# Mutating a nanobody against a PRC-barrel domain protein

The binder covers a patch of loops and short helical stretches, where exposed prolines and aromatic rings lie among polar side chains and open backbone. This surface belongs to a PRC-barrel domain containing protein from Burkholderiaceae, possibly one domain of a larger whole. All structures and outcomes here are computer predictions, and no binding has been measured.

Target sequence: MTTLHTPDRPVDDGNGGKLVEHDSGDEPGPMVTTTDGLKGSKIVASDGEDVGSVFDIVLDLHHGRIAYAVASSGGTGEMLCAIPWNAMKYDIGDKSFHLDVTAAHVKGTPGFDDEHWPVMTQSRWGMSLHQYYNRTPYWVAG

Starting nanobody: DVQLQASGGGSVQAGGSLRLSCVASQNITSNYSVGWYRQVPGSQRERVALIIFGVTEYAGSVEGRFTISRDNAKNSIYLQMNNLKPEDSAVYYCRAALNGSYWGQGTQVTVSS

A model of the two together, with the target as the first chain:
């Protein structure tokens, strides 16, 4: 039995339905976390292999979007790669990210280190990265 | 395991040109990011040029003067350096990175005023 969401209906609905145990009838609030709450999360490929963990999150301030996760395969900043946010699905249950590509596919991504990030504002770089993951770039209307 | 062999350094007068070459021991496919870095004693290694996903990037201090290129058929990475200045003097290192990071041994460039 759900407990809290049996409160009286909102004041503007006095013609009650039944007192029903159902999902509260309220839509859940937004699913939110901090970027710090995502760092260290495992990234799991479609073949079940662990390809690393979230090192950092890249935000697109112009569009108000998350652009990329930066993944670390070695636990240090020496071997980083970028993964489009729209290529990943977050699993709340195991608190990890899942990809629809194999570990070998992820490992075929060009790497960089924490001291020498590529210029991520170049549209051709972002388009190429999204294309590598079979995704439309998040900033393209479509 | 990729081994990189850098060459083409040397001494040149200011305003001169040099072409650095870096040959890989095995195929460096287009998926590798490739770049050139330089280091002066007592300083951190600085990225000079990068190719990643076919997009080139340059440090502001060399833009317009240096050109990075690659020839995948020859497993080679190049840096054409024009209009050299004394402040370009450094050891230059090539790098290739995919599922690992591999560095050349370095080649010295000395630009005299």
């Amino acid at each position: 039995m759900t407990t809290l969401h049996t409160p009286d209906r909102p004041v503007d609905d006095g013609n009650g339905g039944k007192l029903v145990e159902h999902d509260s009838g309220d839509e859940p609030g937004p699913m939110v976390t901090t970027t710090d709450g995502l760092k260290g999360s495992k990234i799991v490929a479609s073949d079940g292999e662990d390809v690393g963990s979230v090192f950092d999150i890249v935000l697109d301030l112009h569009h108000g979007r998350i652009a990329y996760a930066v993944a670390s395969s070695g636990g240090t900043g020496e071997m980083l790669c970028a993964i489009p946010w729209n290529a990943m699905k977050y699993d709340i249950g195991d608190k990890s990210f899942h990809l629809d590509v194999t570990a070998a596919h992820v490992k075929g991504t060009p790497g960089f280190d924490d001291e020498h990030w590529p210029v991520m504002t170049q549209s051709r770089w972002g388009m190429s990265l999204h294309q590598y993951y079979n995704r439309t770039p998040y900033w393209v209307a479509g | 395991d990729v081994q990189l062999q850098a060459s083409g350094g040397g001494s040149v007068q200011a305003g001169g040109s040099l072409r650095l070459s870096c040959v890989a021991s095995q195929n460096i496919t287009s998926n590798y990011s490739v770049g050139w870095y330089r280091q002066v004693p007592g300083s951190q290694r600085e990225r000079v040029a990068l190719i990643i996903f076919g997009v080139t990037e340059y440090a502001g201090s060399v833009e317009g003067r240096f050109t990075i290129s690659r020839d995948n058929a020859k497993n080679s990475i190049y840096l054409q350096m024009n209009n050299l200045k004394p402040e370009d003097s450094a050891v230059y290192y090539c790098r290739a990175a995919l599922n690992g990071s591999y560095w050349g041994q370095g080649t010295q460039v000395t630009v005299s005023s």

Residues are numbered sequentially along each chain, without an antibody numbering scheme. Mutations are always in the binder, and each round is compared with the parent, the best design so far.

## Round 1

Problem. Ala97 in CDR3 rests against the target's Gly111. Does A97M sacrifice predicted binding strength?

Solution. No, predicted strength improves greatly. Met97 keeps Gly111 and also reaches the target's Met79 and Phe112, so its long, flexible side chain probably fills hydrophobic space that alanine leaves empty. This becomes the parent.

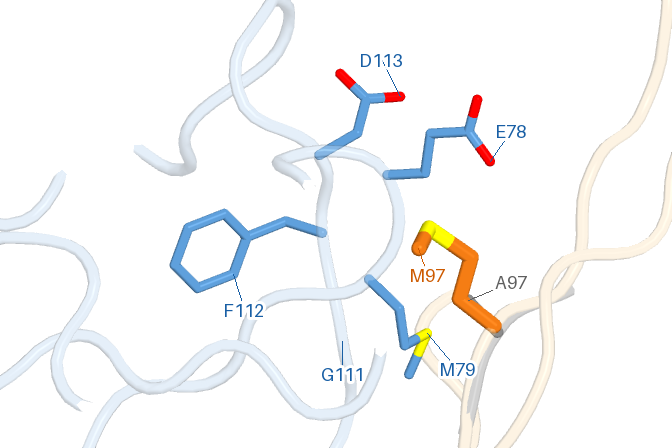
A97M near the target's Met79, Gly111 and Phe112, with the old side chain grey, the new one orange and target residues blue. Dashes in these pictures mark polar contacts in a single prediction; the text goes by what most predictions agree on, which may be fewer bonds.

## Round 2

Problem. Glu57 in CDR2 lies against the target's Pro118 and Val119, hydrogen bonding to the latter's backbone. Gly100 in CDR3 grazes Met79. Quick check on E57Q/G100S: predicted gain, loss or wash?

Solution. Gain. Gln57 keeps those contacts, and both it and the binder's Thr56 backbone now hydrogen bond to the target's Gln122. Ser100 still only grazes Met79, while CDR3 loses packing on Thr109 and Lys107. The neutral amide, both donor and acceptor, plausibly helps, though neither mutation is isolated. Both are carried forward.

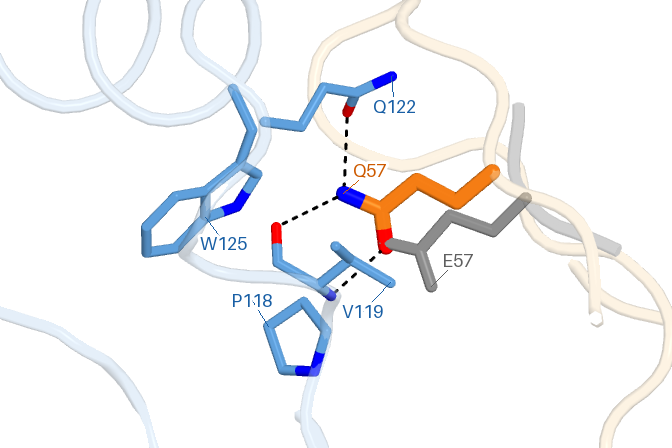
E57Q beside the target's Pro118, Val119 and Gln122.

## Round 3

Problem. Arg95 in CDR3 forms a salt bridge with the target's Asp113. Comment on whether R95L favours or disfavours predicted binding.

Solution. It strongly disfavours predicted binding. Leu95 finds no lasting contact, and the framework's Arg47 loses its hold on the target's His116. Leucine cannot pair with a carboxylate, and losing that pairing seems to loosen the neighbouring interface. The parent stays.

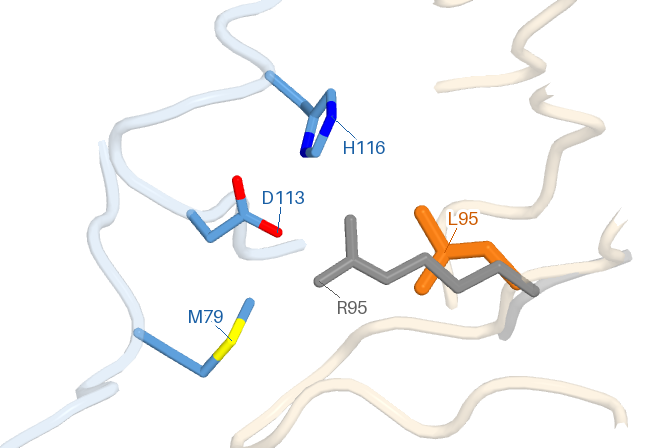
R95L with the target's Asp113 and His116.

## Round 4

Problem. Leu50 in CDR2 sits on the target's Pro118. Leu98 in CDR3 touches Gly108 and shares a backbone hydrogen bond with Gly111. Does L50Y/L98F sacrifice predicted binding strength?

Solution. Yes, heavily, so both are dropped. The rings retain Pro118 and Gly108, but the Gly111 bond disappears, as does one from the binder's Asn31 to the Gly108 backbone. Extra bulk at either position may push the backbones apart.

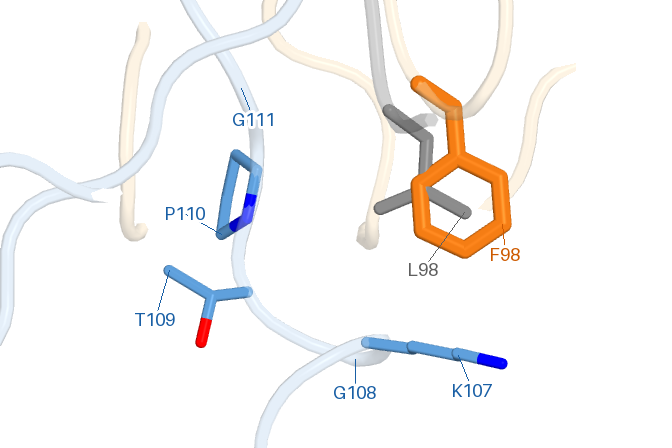
L98F beside the target's stretch from Lys107 to Gly111.

## Round 5

Problem. Leu50 provides a hydrophobic rest for the target's Pro118. Is L50P a predicted gain, loss or wash?

Solution. A large loss, and the binder can no longer be placed reliably. Proline is shorter and lacks a backbone NH, so it probably disturbs the strand at the base of CDR2 as well as the packing. Leu50 stays.

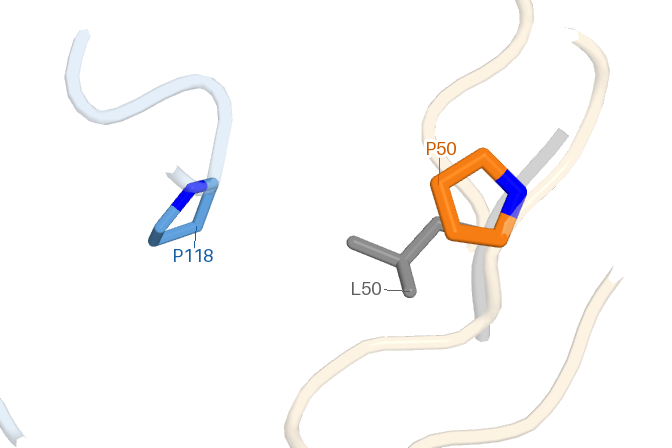
L50P opposite the target's Pro118.

## Round 6

Problem. In CDR2, Ile52 nestles against the target's Pro110, Pro118 and Trp125, and Thr56 bonds through its backbone to Gln122. Ser100 brushes Met79. Does I52V/T56V/S100P favour or disfavour predicted binding?

Solution. It sharply disfavours predicted binding, and no dependable pose emerges. Proline could distort CDR3, or Val56 could unsettle CDR2, but the causes cannot be separated. The parent is kept.

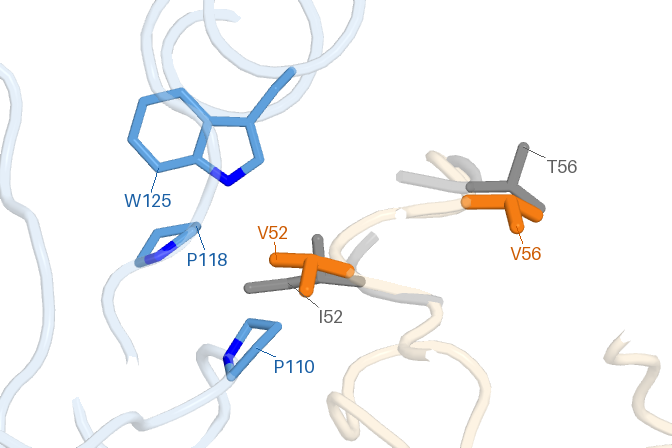
I52V and T56V with the target's Pro110, Pro118 and Trp125.

## Round 7

Problem. Phe53 in CDR2 covers the target's Thr109, Pro110, Ser128, Leu129 and Tyr132. Arg95 pairs with Asp113, and Leu98 meets Gly108 and Gly111. Does F53R/R95H/L98Y sacrifice predicted binding strength?

Solution. Yes, severely, leaving the pose uncertain. Histidine is short and mostly neutral, probably a poor partner for Asp113, while Arg53 would bring charge to a largely hydrophobic patch. None is retained.

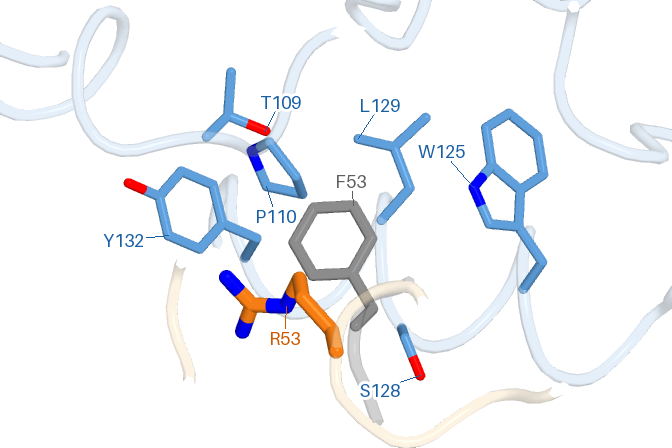
F53R laid onto the parent's pose, near the target's Pro110, Trp125, Leu129 and Tyr132.

## Round 8

Problem. Ile52 contacts the target's Pro110, Pro118 and Trp125, and Arg95 supplies the charge opposite Asp113. Quick check on I52M/R95W: predicted gain, loss or wash?

Solution. A large loss, with no trustworthy placement, so the parent stands. Given round 3, removing the salt bridge could be explanation enough, which leaves Met52 itself unjudged.

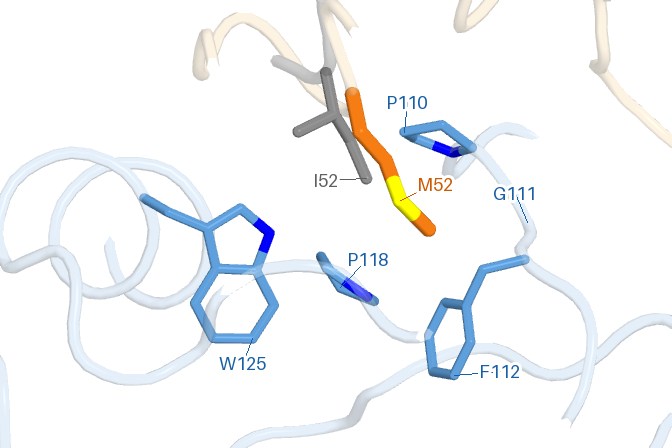
I52M laid onto the parent's pose, among the target's Pro110, Phe112, Pro118 and Trp125.

## Round 9

Problem. Phe53 spans the target's Thr109, Pro110, Ser128, Leu129 and Tyr132, Thr56 bonds to Gln122, and Ser100 skims Met79. Comment on how F53W/T56G/S100D affects predicted binding.

Solution. It disfavours predicted binding and is set aside. Trp53 keeps the old contacts and adds Trp125, Gly56 keeps the backbone bond, and Asp100 still skims Met79. The contacts do not explain the decline, although glycine's flexibility or added negative charge near an acidic target might contribute.

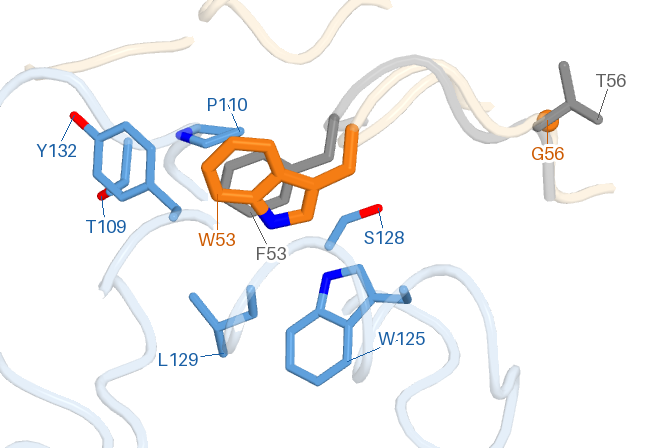
F53W and T56G with the target's Pro110, Trp125, Leu129 and Tyr132.

## Round 10

Problem. Val55 in CDR2 leans on the target's Gln122 and Arg124. Gln57 touches Pro118 and hydrogen bonds to Val119 and Gln122. Does V55E/Q57I sacrifice predicted binding strength?

Solution. Yes, greatly, and no convincing pose remains. Isoleucine's side chain cannot hydrogen bond, and any attraction between Glu55 and Arg124 apparently fails to compensate. The parent is unchanged.

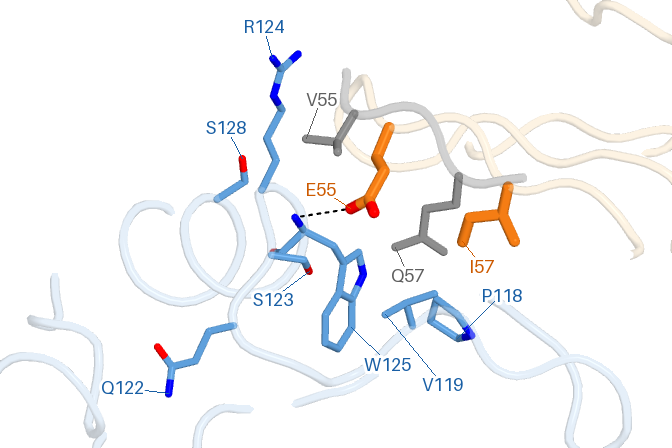
V55E and Q57I near the target's Val119, Gln122, Arg124 and Trp125.

## Round 11

Problem. Ile52 packs against the target's Pro110, Pro118 and Trp125, Arg95 pairs with Asp113, and Ser101 in CDR3 touches Met79. Is I52L/R95H/S101Y a predicted gain, loss or wash?

Solution. A large loss, with the binder's position unresolved. As in every variant lacking Arg95, the missing charge is the likeliest cause, so little is learned about Leu52 or Tyr101. All are discarded.

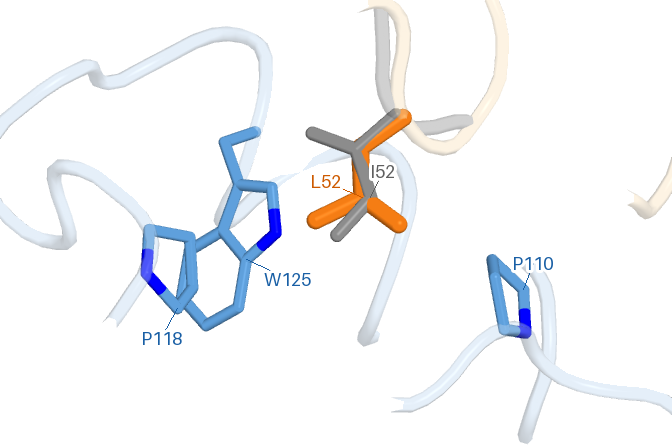
I52L beside the target's Pro110, Pro118 and Trp125.

## Round 12

Problem. Gln57 hydrogen bonds to the target's Val119 and Gln122, while Leu98 lies along Gly108 and Gly111. Does Q57Y/L98D favour or disfavour predicted binding?

Solution. It strongly disfavours predicted binding, yielding no reliable pose. Tyrosine may be too large to reproduce the amide's bonds, and aspartate may be repelled by backbone carbonyls. The parent carries on.

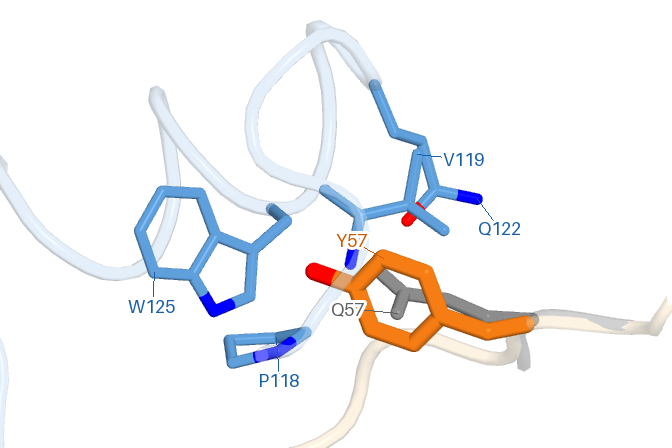
Q57Y laid onto the parent's pose, near the target's Pro118, Val119 and Gln122.

## Round 13

Problem. Tyr32 in CDR1 grazes the target's Pro110, Leu50 sits on Pro118, and Gln57 bonds to Val119 and Gln122. Does Y32F/L50Y/Q57R sacrifice predicted binding strength?

Solution. Yes, by a wide margin, and the pose is undetermined. Tyr50, also present in round 4, and the longer Arg57 may crowd the Pro118 loop. Removing a peripheral hydroxyl at position 32 seems a less likely cause. The parent stays.

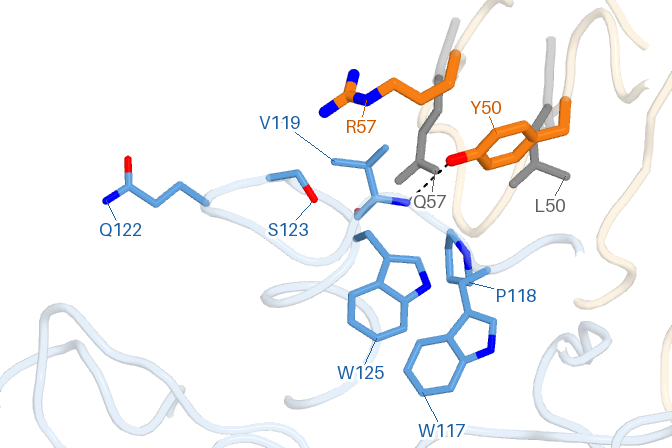
L50Y and Q57R around the target's Pro118, Val119 and Gln122.

## Round 14

Problem. In this view of the parent, Met97 only lightly touches the target's Pro110, Gly111 and Phe112, and Asn99 in CDR3 brushes Thr76, Met79 and Lys107. Quick check on M97G/N99G: predicted gain, loss or wash?

Solution. A large loss, so neither is kept. Gly97 no longer reaches Phe112, and Gly99 brushes only Met79. Such faint contacts explain little, but the glycines probably loosen CDR3 and empty the space filled in round 1.

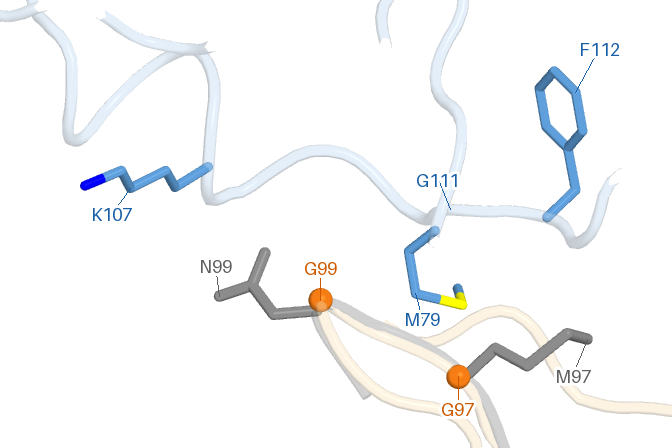
M97G and N99G with the target's Met79, Lys107, Gly111 and Phe112.

## Round 15

Problem. Phe53 covers the target's patch around Pro110, Leu129 and Tyr132, Leu98 meets Gly108 and Gly111, and Ser100 grazes Met79. Comment on how F53M/L98Y/S100T affects predicted binding.

Solution. It greatly disfavours predicted binding and is dropped. Met53 trades Thr109 for Trp125, Tyr98 gains packing and a hydrogen bond at Lys107, and Thr100 changes little. However, the bonds from position 98 to Gly111 and from the binder's Asn31 to Gly108 vanish, as in round 4. A ring at 98 may displace the loop, though losing Phe53 could also matter.

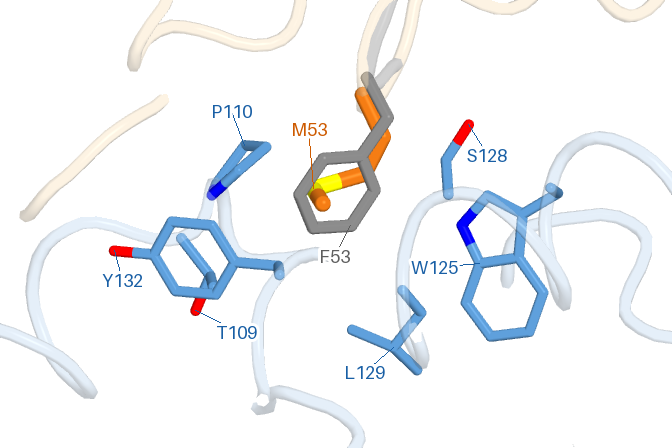
F53M against the target's Pro110, Trp125, Leu129 and Tyr132.

## Round 16

Problem. Ile52 touches the target's Pro110, Pro118 and Trp125, and Ser100 skims Met79. Does I52V/S100V sacrifice predicted binding strength?

Solution. No, predicted strength is roughly preserved, and the parent remains. Val52 loses Pro118, as does Gln57, and Val100 still skims Met79. The binder's Ser33 exchanges its Gly111 hydrogen bond for packing on Pro110, and Leu98 regains Thr109. These shifts seem to cancel, suggesting that round 6 suffered mainly from T56V or S100P.

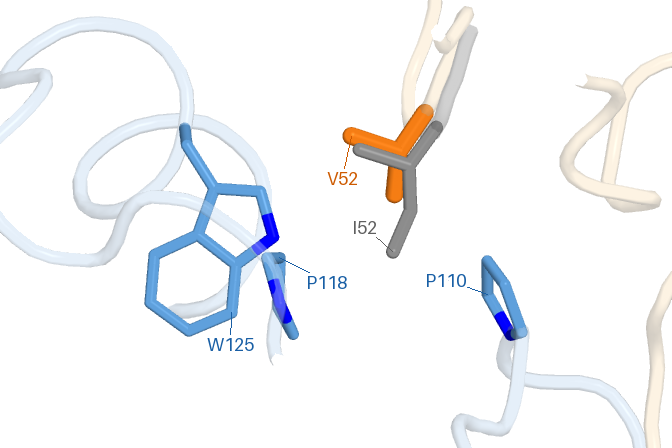
I52V with the target's Pro110, Pro118 and Trp125.

## Round 17

Problem. Tyr32 brushes the target's Pro110, Ile52 contacts Pro110, Pro118 and Trp125, and Leu98 touches Gly108 and bonds to Gly111. Is Y32F/I52M/L98R a predicted gain, loss or wash?

Solution. Gain, making this the new parent. Met52 additionally reaches Phe112, and the binder's Phe53 and Val55 settle onto Trp125. Phe32 remains peripheral, while Arg98 keeps Gly108 without the Gly111 bond. Fuller hydrophobic packing is a plausible reason, though no mutation is isolated. Met52's showing here points to R95W as the trouble in round 8.

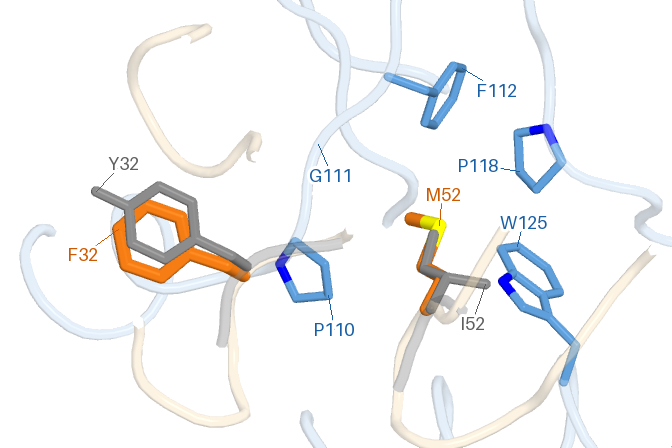
I52M and Y32F near the target's Pro110, Phe112, Pro118 and Trp125.

## Round 18

Problem. Arg98 rests on the target's Gly108, while Ser100 and Ser101 both graze Met79. Does R98L/S100Y/S101A favour or disfavour predicted binding?

Solution. It disfavours predicted binding, so the parent is retained. The contacts are essentially unchanged and offer no explanation. Arginine's charge might suit this acidic target, but the serine replacements could equally be responsible.

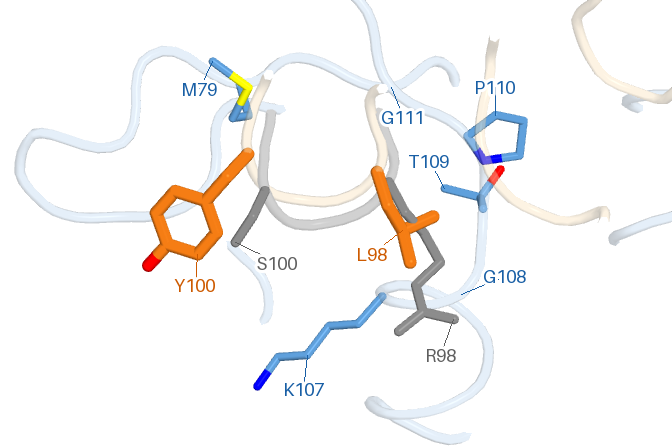
R98L and S100Y near the target's Met79, Lys107 and Gly108.

## What this target wants

The best design comes from round 17. It carries Y32F/I52M/E57Q/A97M/L98R/G100S and is predicted to bind far better than the start, with a confidently modelled interface.

Final sequence: DVQLQASGGGSVQAGGSLRLSCVASQNITSNFSVGWYRQVPGSQRERVALIMFGVTQYAGSVEGRFTISRDNAKNSIYLQMNNLKPEDSAVYYCRAMRNSSYWGQGTQVTVSS

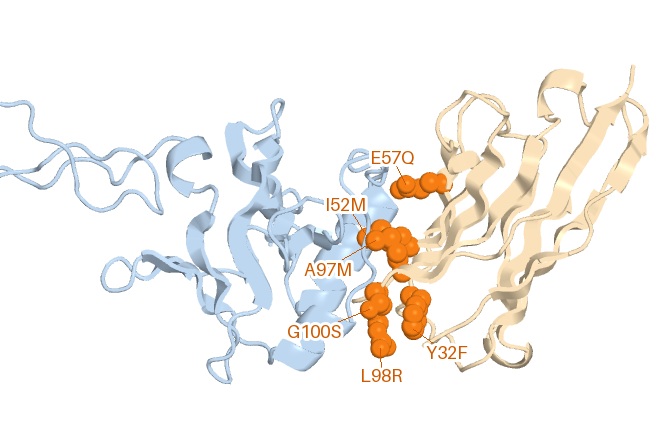
The final complex, with the target pale blue, the binder pale orange and side chains that differ from the start as orange spheres.

The predictions favour arginine at binder position 95, opposite the target's Asp113, and methionine at 97, reaching Met79 and Phe112. Single mutations support both. They also favour a hydrophobic CDR2, with Leu50 on Pro118, a methionine or similar nonpolar residue at 52 among Pro110, Phe112 and Trp125, and Phe53 over Leu129 and Tyr132. Glutamine at 57 suits Val119 and Gln122, although that evidence comes from combined mutations.

Around this core, the binder's Asn31 and Ser33 hydrogen bond to the backbone of the target's Gly108 and Gly111, while the framework's Tyr37, Arg45 and Arg47 hold His116. These were never mutated. Position 98 accommodates arginine or leucine, and position 100 contributes little direct contact.

The predictions argue against replacing Arg95 or putting proline at 50. More tentatively, they disfavour rings at 50 and 98, bulky or nonpolar residues at 57, and glycines at 97 and 99.